# Fitting a miniprotein to RteC

A glutamate flanked by a leucine and an isoleucine, near the C terminus of the RteC protein from Prevotella, marked one end of the binding site. The site also took in a nearby helix and an extended stretch at the N terminus. The target, possibly a single domain of the protein, had this sequence: MDKKVNIVIKAAQFWTQEEEDRLIKRIVDNFYDLINRSEEEGLYWTGLKCDLIDLAHMVWESGALRDRCGRPMDFQTIVRHICRVLHVREPCNPSSVISSVRARKNVRVGPLRERYLQLISKANIQDPMRLEIRRGWK

The starting binder was an 88-residue miniprotein: NAREKLIKILRTILAIYSYAAYRLKENGDEEDAKETKKKAKALKKQLKILEGDEEEDEEVEEENILNAIQFLKENGFGKPFEFEISKQ

The predicted pose of the binder on its target:
Amino acid sequence: MDKKVNIVIKAAQFWTQEEEDRLIKRIVDNFYDLINRSEEEGLYWTGLKCDLIDLAHMVWESGALRDRCGRPMDFQTIVRHICRVLHVREPCNPSSVISSVRARKNVRVGPLRERYLQLISKANIQDPMRLEIRRGWK
Amino acid sequence: NAREKLIKILRTILAIYSYAAYRLKENGDEEDAKETKKKAKALKKQLKILEGDEEEDEEVEEENILNAIQFLKENGFGKPFEFEISKQ
């Protein structure tokens, strides 16, 4: 009886800060590659518009995208460029979209950041944005 | 209790892969959708083995649990889950 192999499964509730930073960097790098593509490549965002804007906000906070002068690109410029690439109508006030997303109640899905971190870490899906992008007219 | 936790982990990952396969197919990525469905089928097979062994021999149940853990590790699944194995 006492010679059995015991198996204990512990679920970490949170990523370490270092692990989270690496996962965020992966998301930012994927966004960087995407935003530099031509609108003529025919890529279309098929997910929620608010999710795209929320993702752009996370990328803006990272400071990874720079303008021609080497200064961090501002939020509205990032939104304009990614919306152009993905054929999304640019919101007049992206900050208002962010406020609405953060104020949502009765939403079954968690914040986009958490959802993407889980896709990468739990399911080894390294580019979650790809799931929301269609190539071509359809 | 390890069996129950592992079943929950597998169900979560299966749900993620089912969603991913659906989105890929809707977006016209047929080849990737097919590959994703293949991974979902492998997850479902592991889940079926664990769900079906409630009244199995303790040694068979333990082996099934260890095999499922190895499957998760080989595929990079299951973070932030950690597995501890100890002998008494």
């Amino acid at each position: 009886m006492d010679k059995k192999v015991n198996i204990v499964i512990k679920a970490a509730q949170f990523w370490t800060q270092e692990e989270e930073d690496r996962l965020i960097k992966r998301i930012v790098d994927n966004f960087y590659d995407l935003i530099n593509r031509s609108e003529e490549e025919g890529l279309y965002w098929t997910g929620l518009k608010c999710d795209l804007i929320d993702l752009a906000h996370m990328v803006w906070e990272s400071g990874a995208l720079r303008d021609r002068c080497g200064r961090p690109m501002d939020f509205q410029t990032i939104v304009r460029h990614i919306c152009r690439v993905l054929h999304v109508r640019e919101p007049c006030n992206p900050s208002s979209v962010i406020s609405s997303v953060r104020a949502r109640k009765n939403v079954r899905v968690g914040p986009l950041r958490e959802r993407y971190l889980q896709l990468i870490s739990k399911a080894n899906i390294q580019d979650p944005m790809r799931l929301e992008i269609r190539r071509g007219w359809k | 209790n390890a069996r129950e936790k592992l079943i929950k982990i597998l169900r979560t990952i299966l749900a993620i892969y089912s969603y991913a396969a659906y989105r890929l197919k809707e977006n016209g990525d047929e080849e990737d959708a097919k590959e994703t469905k293949k991974k979902a089928k492998a997850l479902k097979k592991q889940l079926k083995i664990l769900e079906g062994d409630e009244e199995e021999d303790e040694e068979v149940e333990e082996e099934n649990i260890l095999n499922a853990i190895q499957f998760l590790k080989e595929n990079g699944f299951g973070k932030p889950f950690e597995f501890e194995i100890s002998k008494q």

All structures and changes in binding described here were predicted by computation, and none was checked by measurement.

The binder's first helix lay along target residues from L119 to R134, while its third helix and tail met the target's N-terminal stretch. Each design applied a pair of swaps to the incumbent, the best binder up to that point. Swap positions always refer to the binder.

## Design 1: positions 80 and 83

The swaps were P to G at position 80 and F to I at position 83, both in the tail. The proline had rested on target K122 and made a backbone hydrogen bond with A12, and the phenylalanine had lain against target I9. Engineered into the incumbent, the pair was predicted to preserve binding and was not carried forward.

G80 only grazed the target, while I83 still met target I9. A smaller hydrophobic side chain apparently sufficed there, and the proline seemed dispensable.

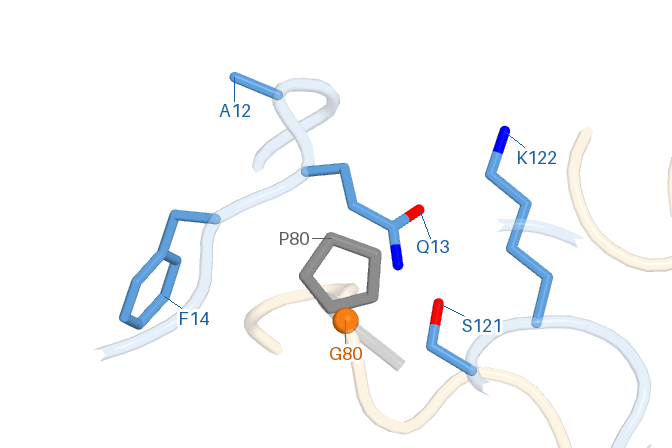
P to G at position 80, with the old side chain gray, the new one orange and target residues, including A12, S121 and K122, blue. Throughout, dashed lines are the polar contacts of just the one model drawn; the discussion ignores those that don't recur across predictions.

## Design 2: positions 13 and 80

Next came I to L at position 13, which had touched target A123, and P to D at position 80, beside target K122. Predicted binding went down sharply, and the incumbent stayed.

L13 moved to target K122, and D80 hydrogen-bonded to target S121, but neighboring binder residues lost contacts with A123, N124 and I125. Since glycine had been tolerated at 80, the acid or the reshaped side chain at 13 was a likelier cause than loss of the proline.

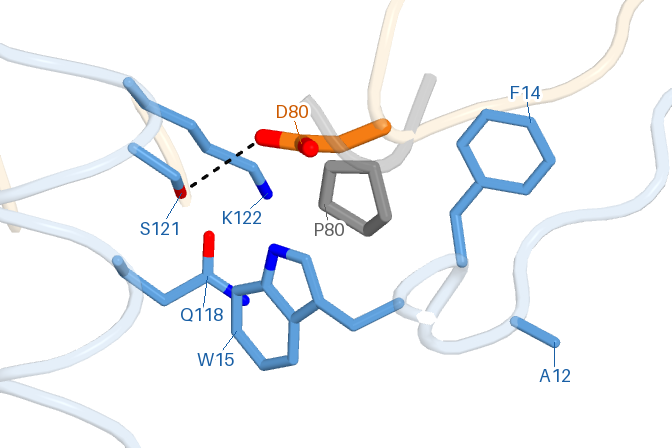
P to D at position 80, with target A12, W15, S121 and K122.

## Design 3: positions 17 and 27

The first helix received Y to N at position 17 and N to V at position 27. The tyrosine had covered target A123 and I125 and bonded to the A123 backbone. The asparagine had bonded to target T46 and the L131 backbone and touched I133 and R134. The predicted outcome was an improvement, and this design became the incumbent.

N17 bonded to the backbone of target K122, and V27 made a nonpolar contact with target I133. Binder I16 now reached Q118 and K122, and binder A20 reached I125. The helix may have seated better without the bulky ring, though neither swap could be credited alone.

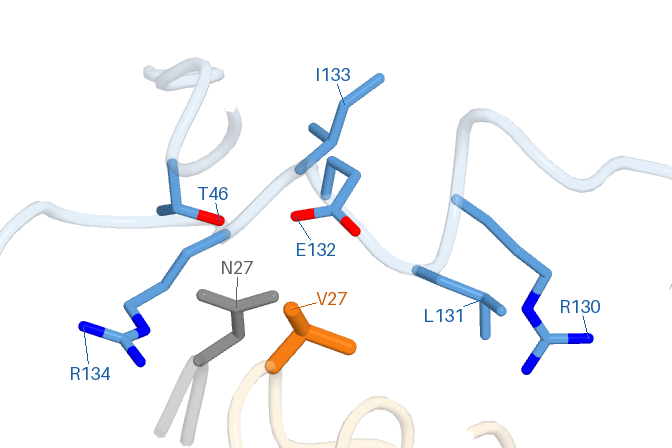
N to V at position 27, with target T46, L131, I133 and R134.

## Design 4: positions 76 and 83

The swaps were G to T at position 76, which had no lasting target contact, and F to V at position 83, which had lain against target I9. In the prediction they preserved binding, and the incumbent stood.

T76 brushed target S121, and V83 skimmed target I7 to I9. Binder F81 moved against I9, perhaps making up for the smaller side chain.

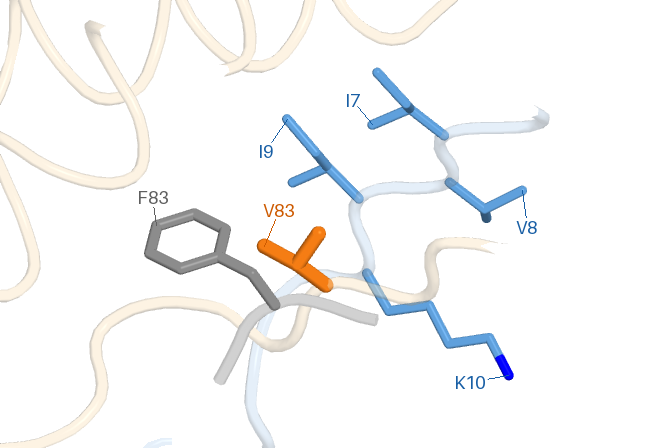
F to V at position 83, with target I7, V8, I9 and K10.

## Design 5: positions 77 and 88

Here the swaps were F to G at position 77, which had grazed target K122, and Q to N at position 88, which had rested on target N6. Predicted binding stayed put, so neither was kept.

G77 lost touch with the target, while N88 hydrogen-bonded to target N6 and paired backbones with K4. The ring at 77 probably contributed little, and the new bonds at the chain's end brought no net gain.

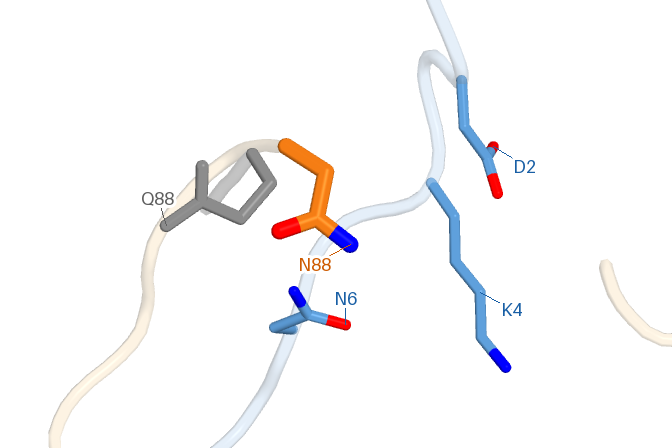
Q to N at position 88, with target D2, K4 and N6.

## Design 6: positions 16 and 77

The binder received I to V at position 16, which had sat against target Q118, L119 and K122, and F to D at position 77, at the edge of K122. The computed outcome was essentially no change, and the incumbent remained.

V16 kept the same partners, and D77 only brushed target S121. Either branched hydrophobic residue seemed able to fill position 16.

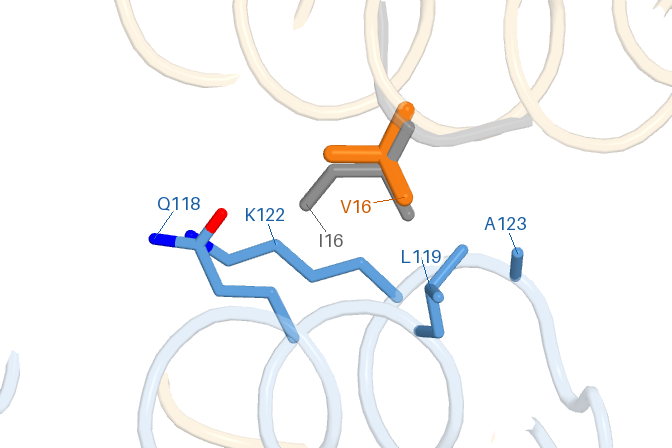
I to V at position 16, with target Q118, L119, K122 and A123.

## Design 7: positions 23 and 62

The swaps were R to L at position 23 and E to I at position 62. The arginine had formed a salt bridge with target E132, bonded to T46 and the L131 backbone, and lain along L131. The glutamate had touched target V5. Built into the incumbent, the pair was predicted to loosen binding greatly and was dropped.

I62 still met target V5. L23 kept only the nonpolar contact with L131, and binder Y19 lost its bond to E132. Leucine could mimic arginine's hydrocarbon stem but not its charged tip, a plausible source of the loss.

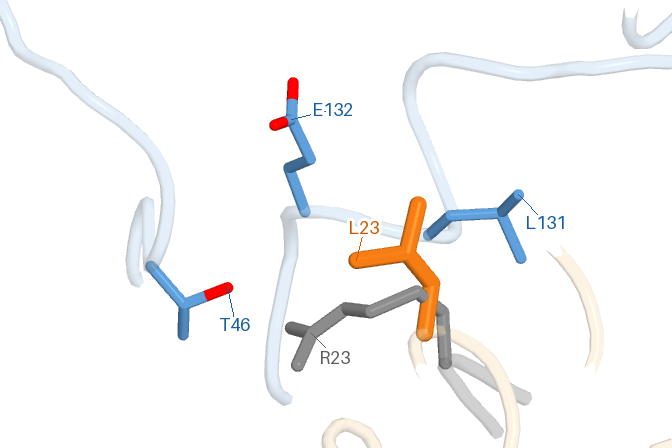
R to L at position 23, with target T46, L131 and E132.

## Design 8: positions 12 and 81

Next came T to Q at position 12 and F to R at position 81. Both old residues had grazed target K122, and the phenylalanine also A11. Predicted binding went up, making this design the incumbent.

Q12 had no lasting target contact, whereas R81 formed a salt bridge with target E19, which binder K79 also touched. Binder I13 gained target K122, and V27 gained E132. Trading a loosely held ring for a charge pair was a reasonable explanation, although the swaps were not separated.

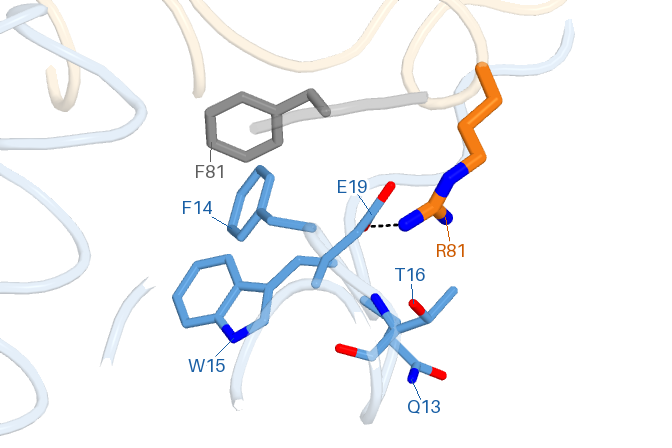
F to R at position 81, with the old binder laid onto the new pose, beside target W15, T16 and E19.

## Design 9: positions 17 and 85

The swaps were N to D at position 17, which had bonded to the backbone of target K122, and I to F at position 85, which had lain against target I7. The modelled outcome was a steep decline, and the incumbent stayed.

The pose shifted. D17 only grazed target A123, and F85 moved to a different patch that included target L34, L43 and I133. Binder D32 lost its salt bridge with target R130. Aspartate cannot donate a hydrogen bond as the amide can, and the larger ring may have fitted poorly beside I7, so either swap could have been responsible.

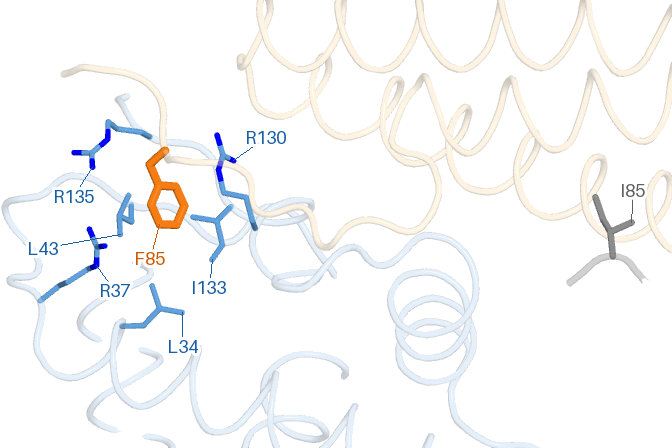
I to F at position 85, with the old binder laid onto the new pose, beside target L34, R37, L43, R130 and I133.

## Design 10: positions 76 and 86

The tail received G to T at position 76, which had brushed target S121, and S to T at position 86, which had bonded to the backbone of target N6. Together they were predicted to loosen binding and were discarded.

T76 still brushed S121, and T86 bonded to N6 through its own backbone. Binder K79 lost contact with target E19, but other tail residues gained contacts, leaving no clear explanation.

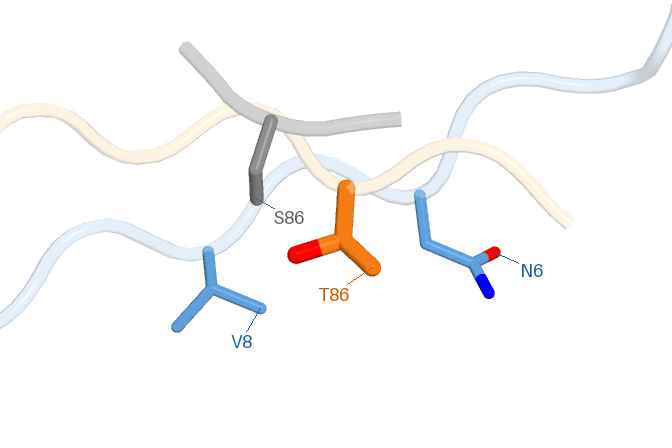
S to T at position 86, with target N6 and V8.

## Design 11: positions 12 and 62

The swaps were Q to D at position 12, which lacked a regular target partner, and E to N at position 62, which had touched target V5. Predicted binding held level, and the incumbent was retained.

D12 also stayed clear of the target, and N62 bonded to the backbone of V5. Both positions appeared to tolerate a change of charge.

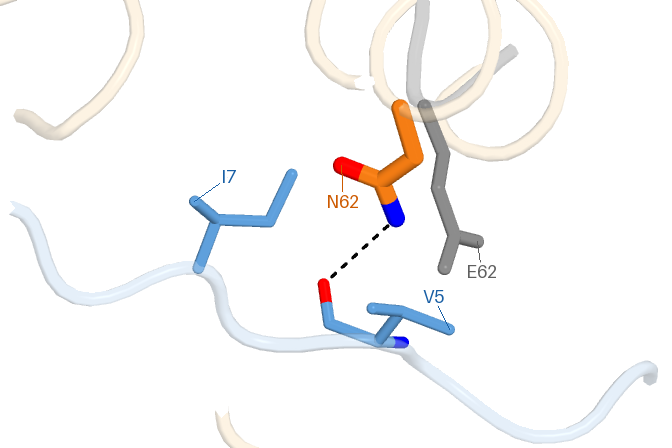
E to N at position 62, with target V5 and I7.

## Design 12: positions 23 and 82

Here the swaps were R to A at position 23, the partner of target T46, L131 and E132, and E to R at position 82, which had formed a salt bridge with target K122. The predicted outcome was a large decline, so the incumbent stood.

The pose shifted, binder A23 retained only target L131, and R82 found no lasting partner. Each swap removed a charge pair, and both may have contributed.

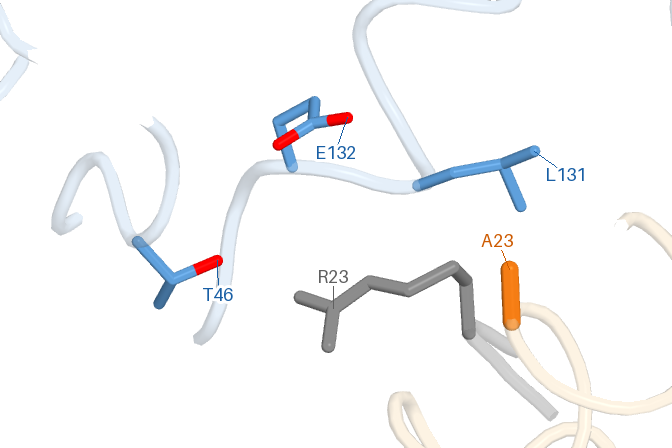
R to A at position 23, with target T46, L131 and E132.

## Design 13: positions 82 and 84

The swaps were E to T at position 82 and E to R at position 84, whose glutamates had paired with target K122 and K10, respectively. Introduced into the incumbent, they loosened predicted binding and were not kept.

Neither new residue held on to the target. The pose shifted, and binder E58 and I65 lost target K4 and I7. A more positive tail probably suited these lysine-bearing surfaces less well.

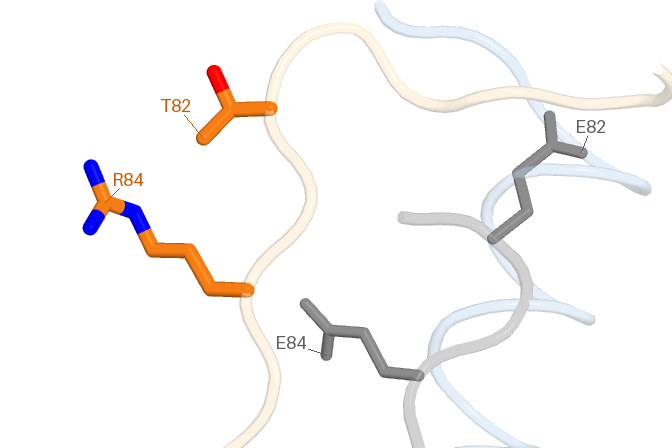
E to T at position 82 and E to R at position 84, with the old binder laid onto the new pose and no target residue close enough to draw.

## Design 14: positions 23 and 77

Next came R to I at position 23, which had bridged target T46 and E132, and F to E at position 77, which had skimmed target S121 and K122. Predicted binding fell steeply, leaving the incumbent in place.

The binder adopted a different pose, with I23 touching only target L131 and E77 brushing S121. An acid at 77 had been tolerated earlier, so suspicion fell on the missing arginine.

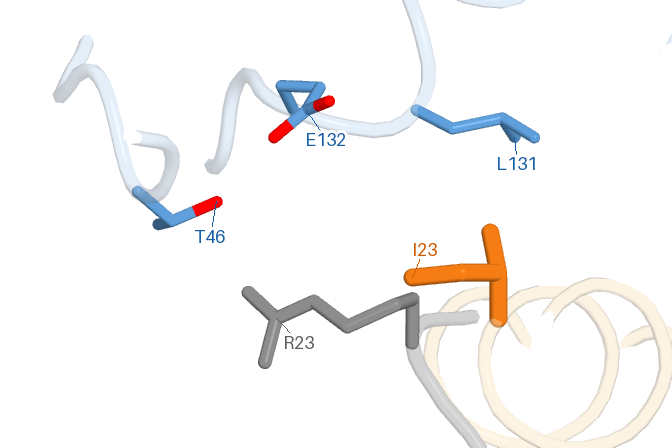
R to I at position 23, with target T46, L131 and E132.

## Design 15: positions 27 and 81

The binder received V to N at position 27, which had rested on target E132 and I133, and R to F at position 81, which had paired with target E19. The computed outcome was a large decline, and the incumbent remained.

Both swaps restored starting residues. N27 regained its bonds to target T46 and the L131 backbone, and F81 lay against target A11 and K122. These contacts apparently did not replace the valine and the salt bridge, though the loss could not be divided between the two.

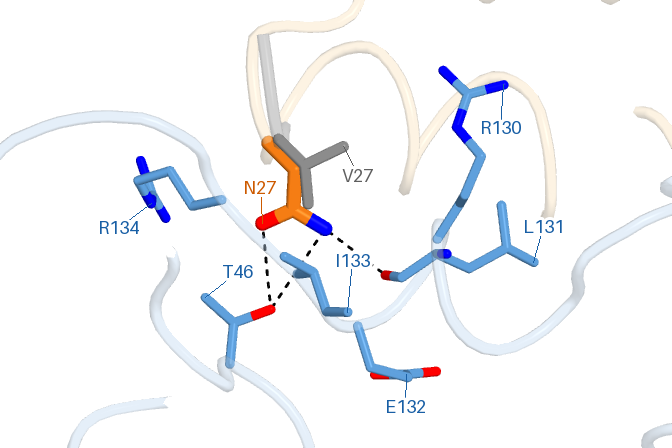
V to N at position 27, with target T46, L131, I133 and R134.

## Design 16: positions 84 and 88

The swaps were E to Q at position 84, the salt-bridge partner of target K10, and Q to Y at position 88, which had touched target N6. They were predicted to preserve binding and were not carried forward.

Q84 only grazed target V8 to K10, while Y88 still lay on N6. The K10 salt bridge therefore seemed expendable, suggesting that the decline in design 13 owed more to position 82 or to the added positive charge.

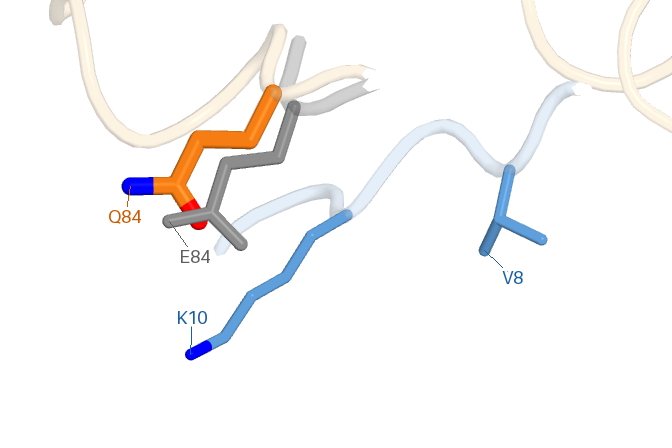
E to Q at position 84, with target V8 and K10.

## Design 17: positions 23 and 62

Here the swaps were R to E at position 23, opposite target T46, L131 and E132, and E to Q at position 62, beside target V5. Predicted binding went down, and the incumbent stayed.

Q62 moved to target K4 and I7. E23 kept only target L131, and binder Y19 and V27 lost E132. Loss of the arginine's polar bonds again fitted the result, but the contacts did not explain why this charge reversal fared less badly than the designs with nonpolar replacements.

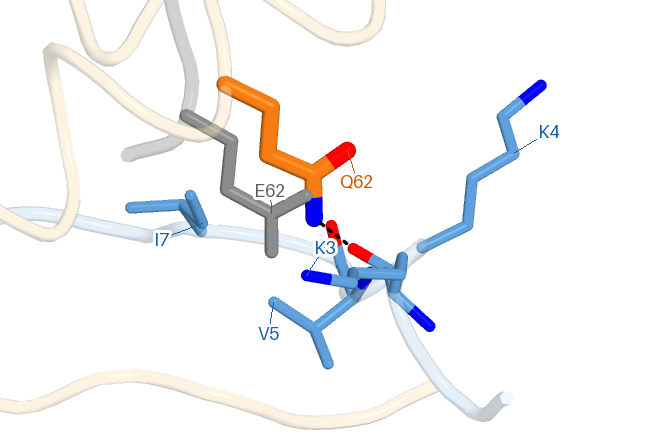
E to Q at position 62, with target K4, V5 and I7.

## Design 18: positions 19 and 76

The swaps were Y to F at position 19, which had hydrogen-bonded to target E132, and G to T at position 76, which had brushed target S121. The predicted outcome was a decline, and the incumbent stood.

Lacking the hydroxyl, F19 only skimmed target L119, L131 and E132, while T76 stayed at the edge of S121. The lost bond was a plausible cause. However, T76 had appeared in both a neutral and a weaker design and could not be ruled out.

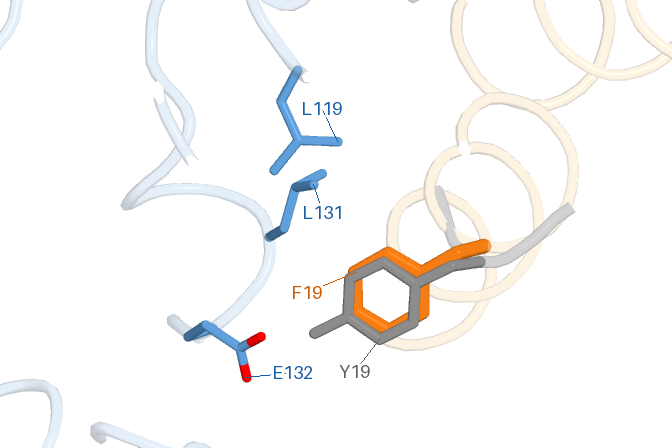
Y to F at position 19, with target L119, L131 and E132.

## What the predictions favored

The best binder overall was design 8, which carried Q12, N17, V27 and R81. It had a confidently modelled interface and was predicted to bind better than the starting design: NAREKLIKILRQILAINSYAAYRLKEVGDEEDAKETKKKAKALKKQLKILEGDEEEDEEVEEENILNAIQFLKENGFGKPREFEISKQ

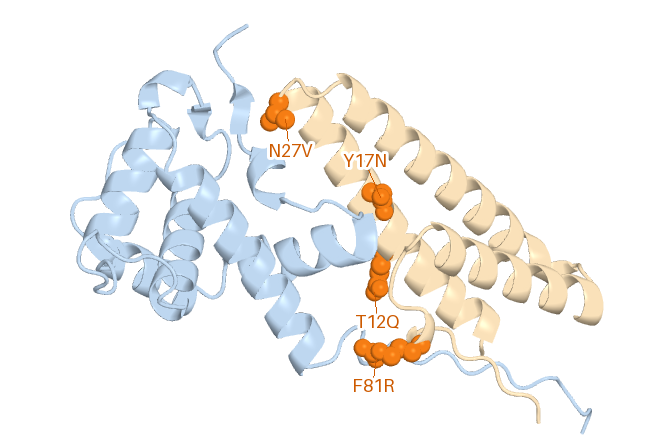
The final complex, with the target pale blue, the binder pale orange and side chains that differ from the start shown as orange spheres.

The predictions most consistently favored arginine at binder position 23, where one side chain could lie along target L131 and reach both T46 and E132. Every design that replaced it fared worse, although each carried a second swap. Around it, they favored tyrosine at 19 to bond with E132, valine at 27 against I133, a neutral amide at 17 for the K122 backbone, and isoleucine or valine at 16 against L119.

In the tail, the predictions favored arginine at 81 facing target E19 and glutamate at 82 facing K122. Binder L6, I65, L66 and I85 covered target I7 and I9 with aliphatic side chains, though only I85 was varied. Positions 12, 77, 83 and 88 appeared permissive, and 84 accepted a neutral amide.

The predictions argued against stripping polar partners from target E132 and against placing arginines opposite target K10 and K122. With less certainty, because the swaps came in pairs, they also disfavored aspartate at binder positions 17 and 80, leucine at 13, threonine at 86 and a bulky ring at 85.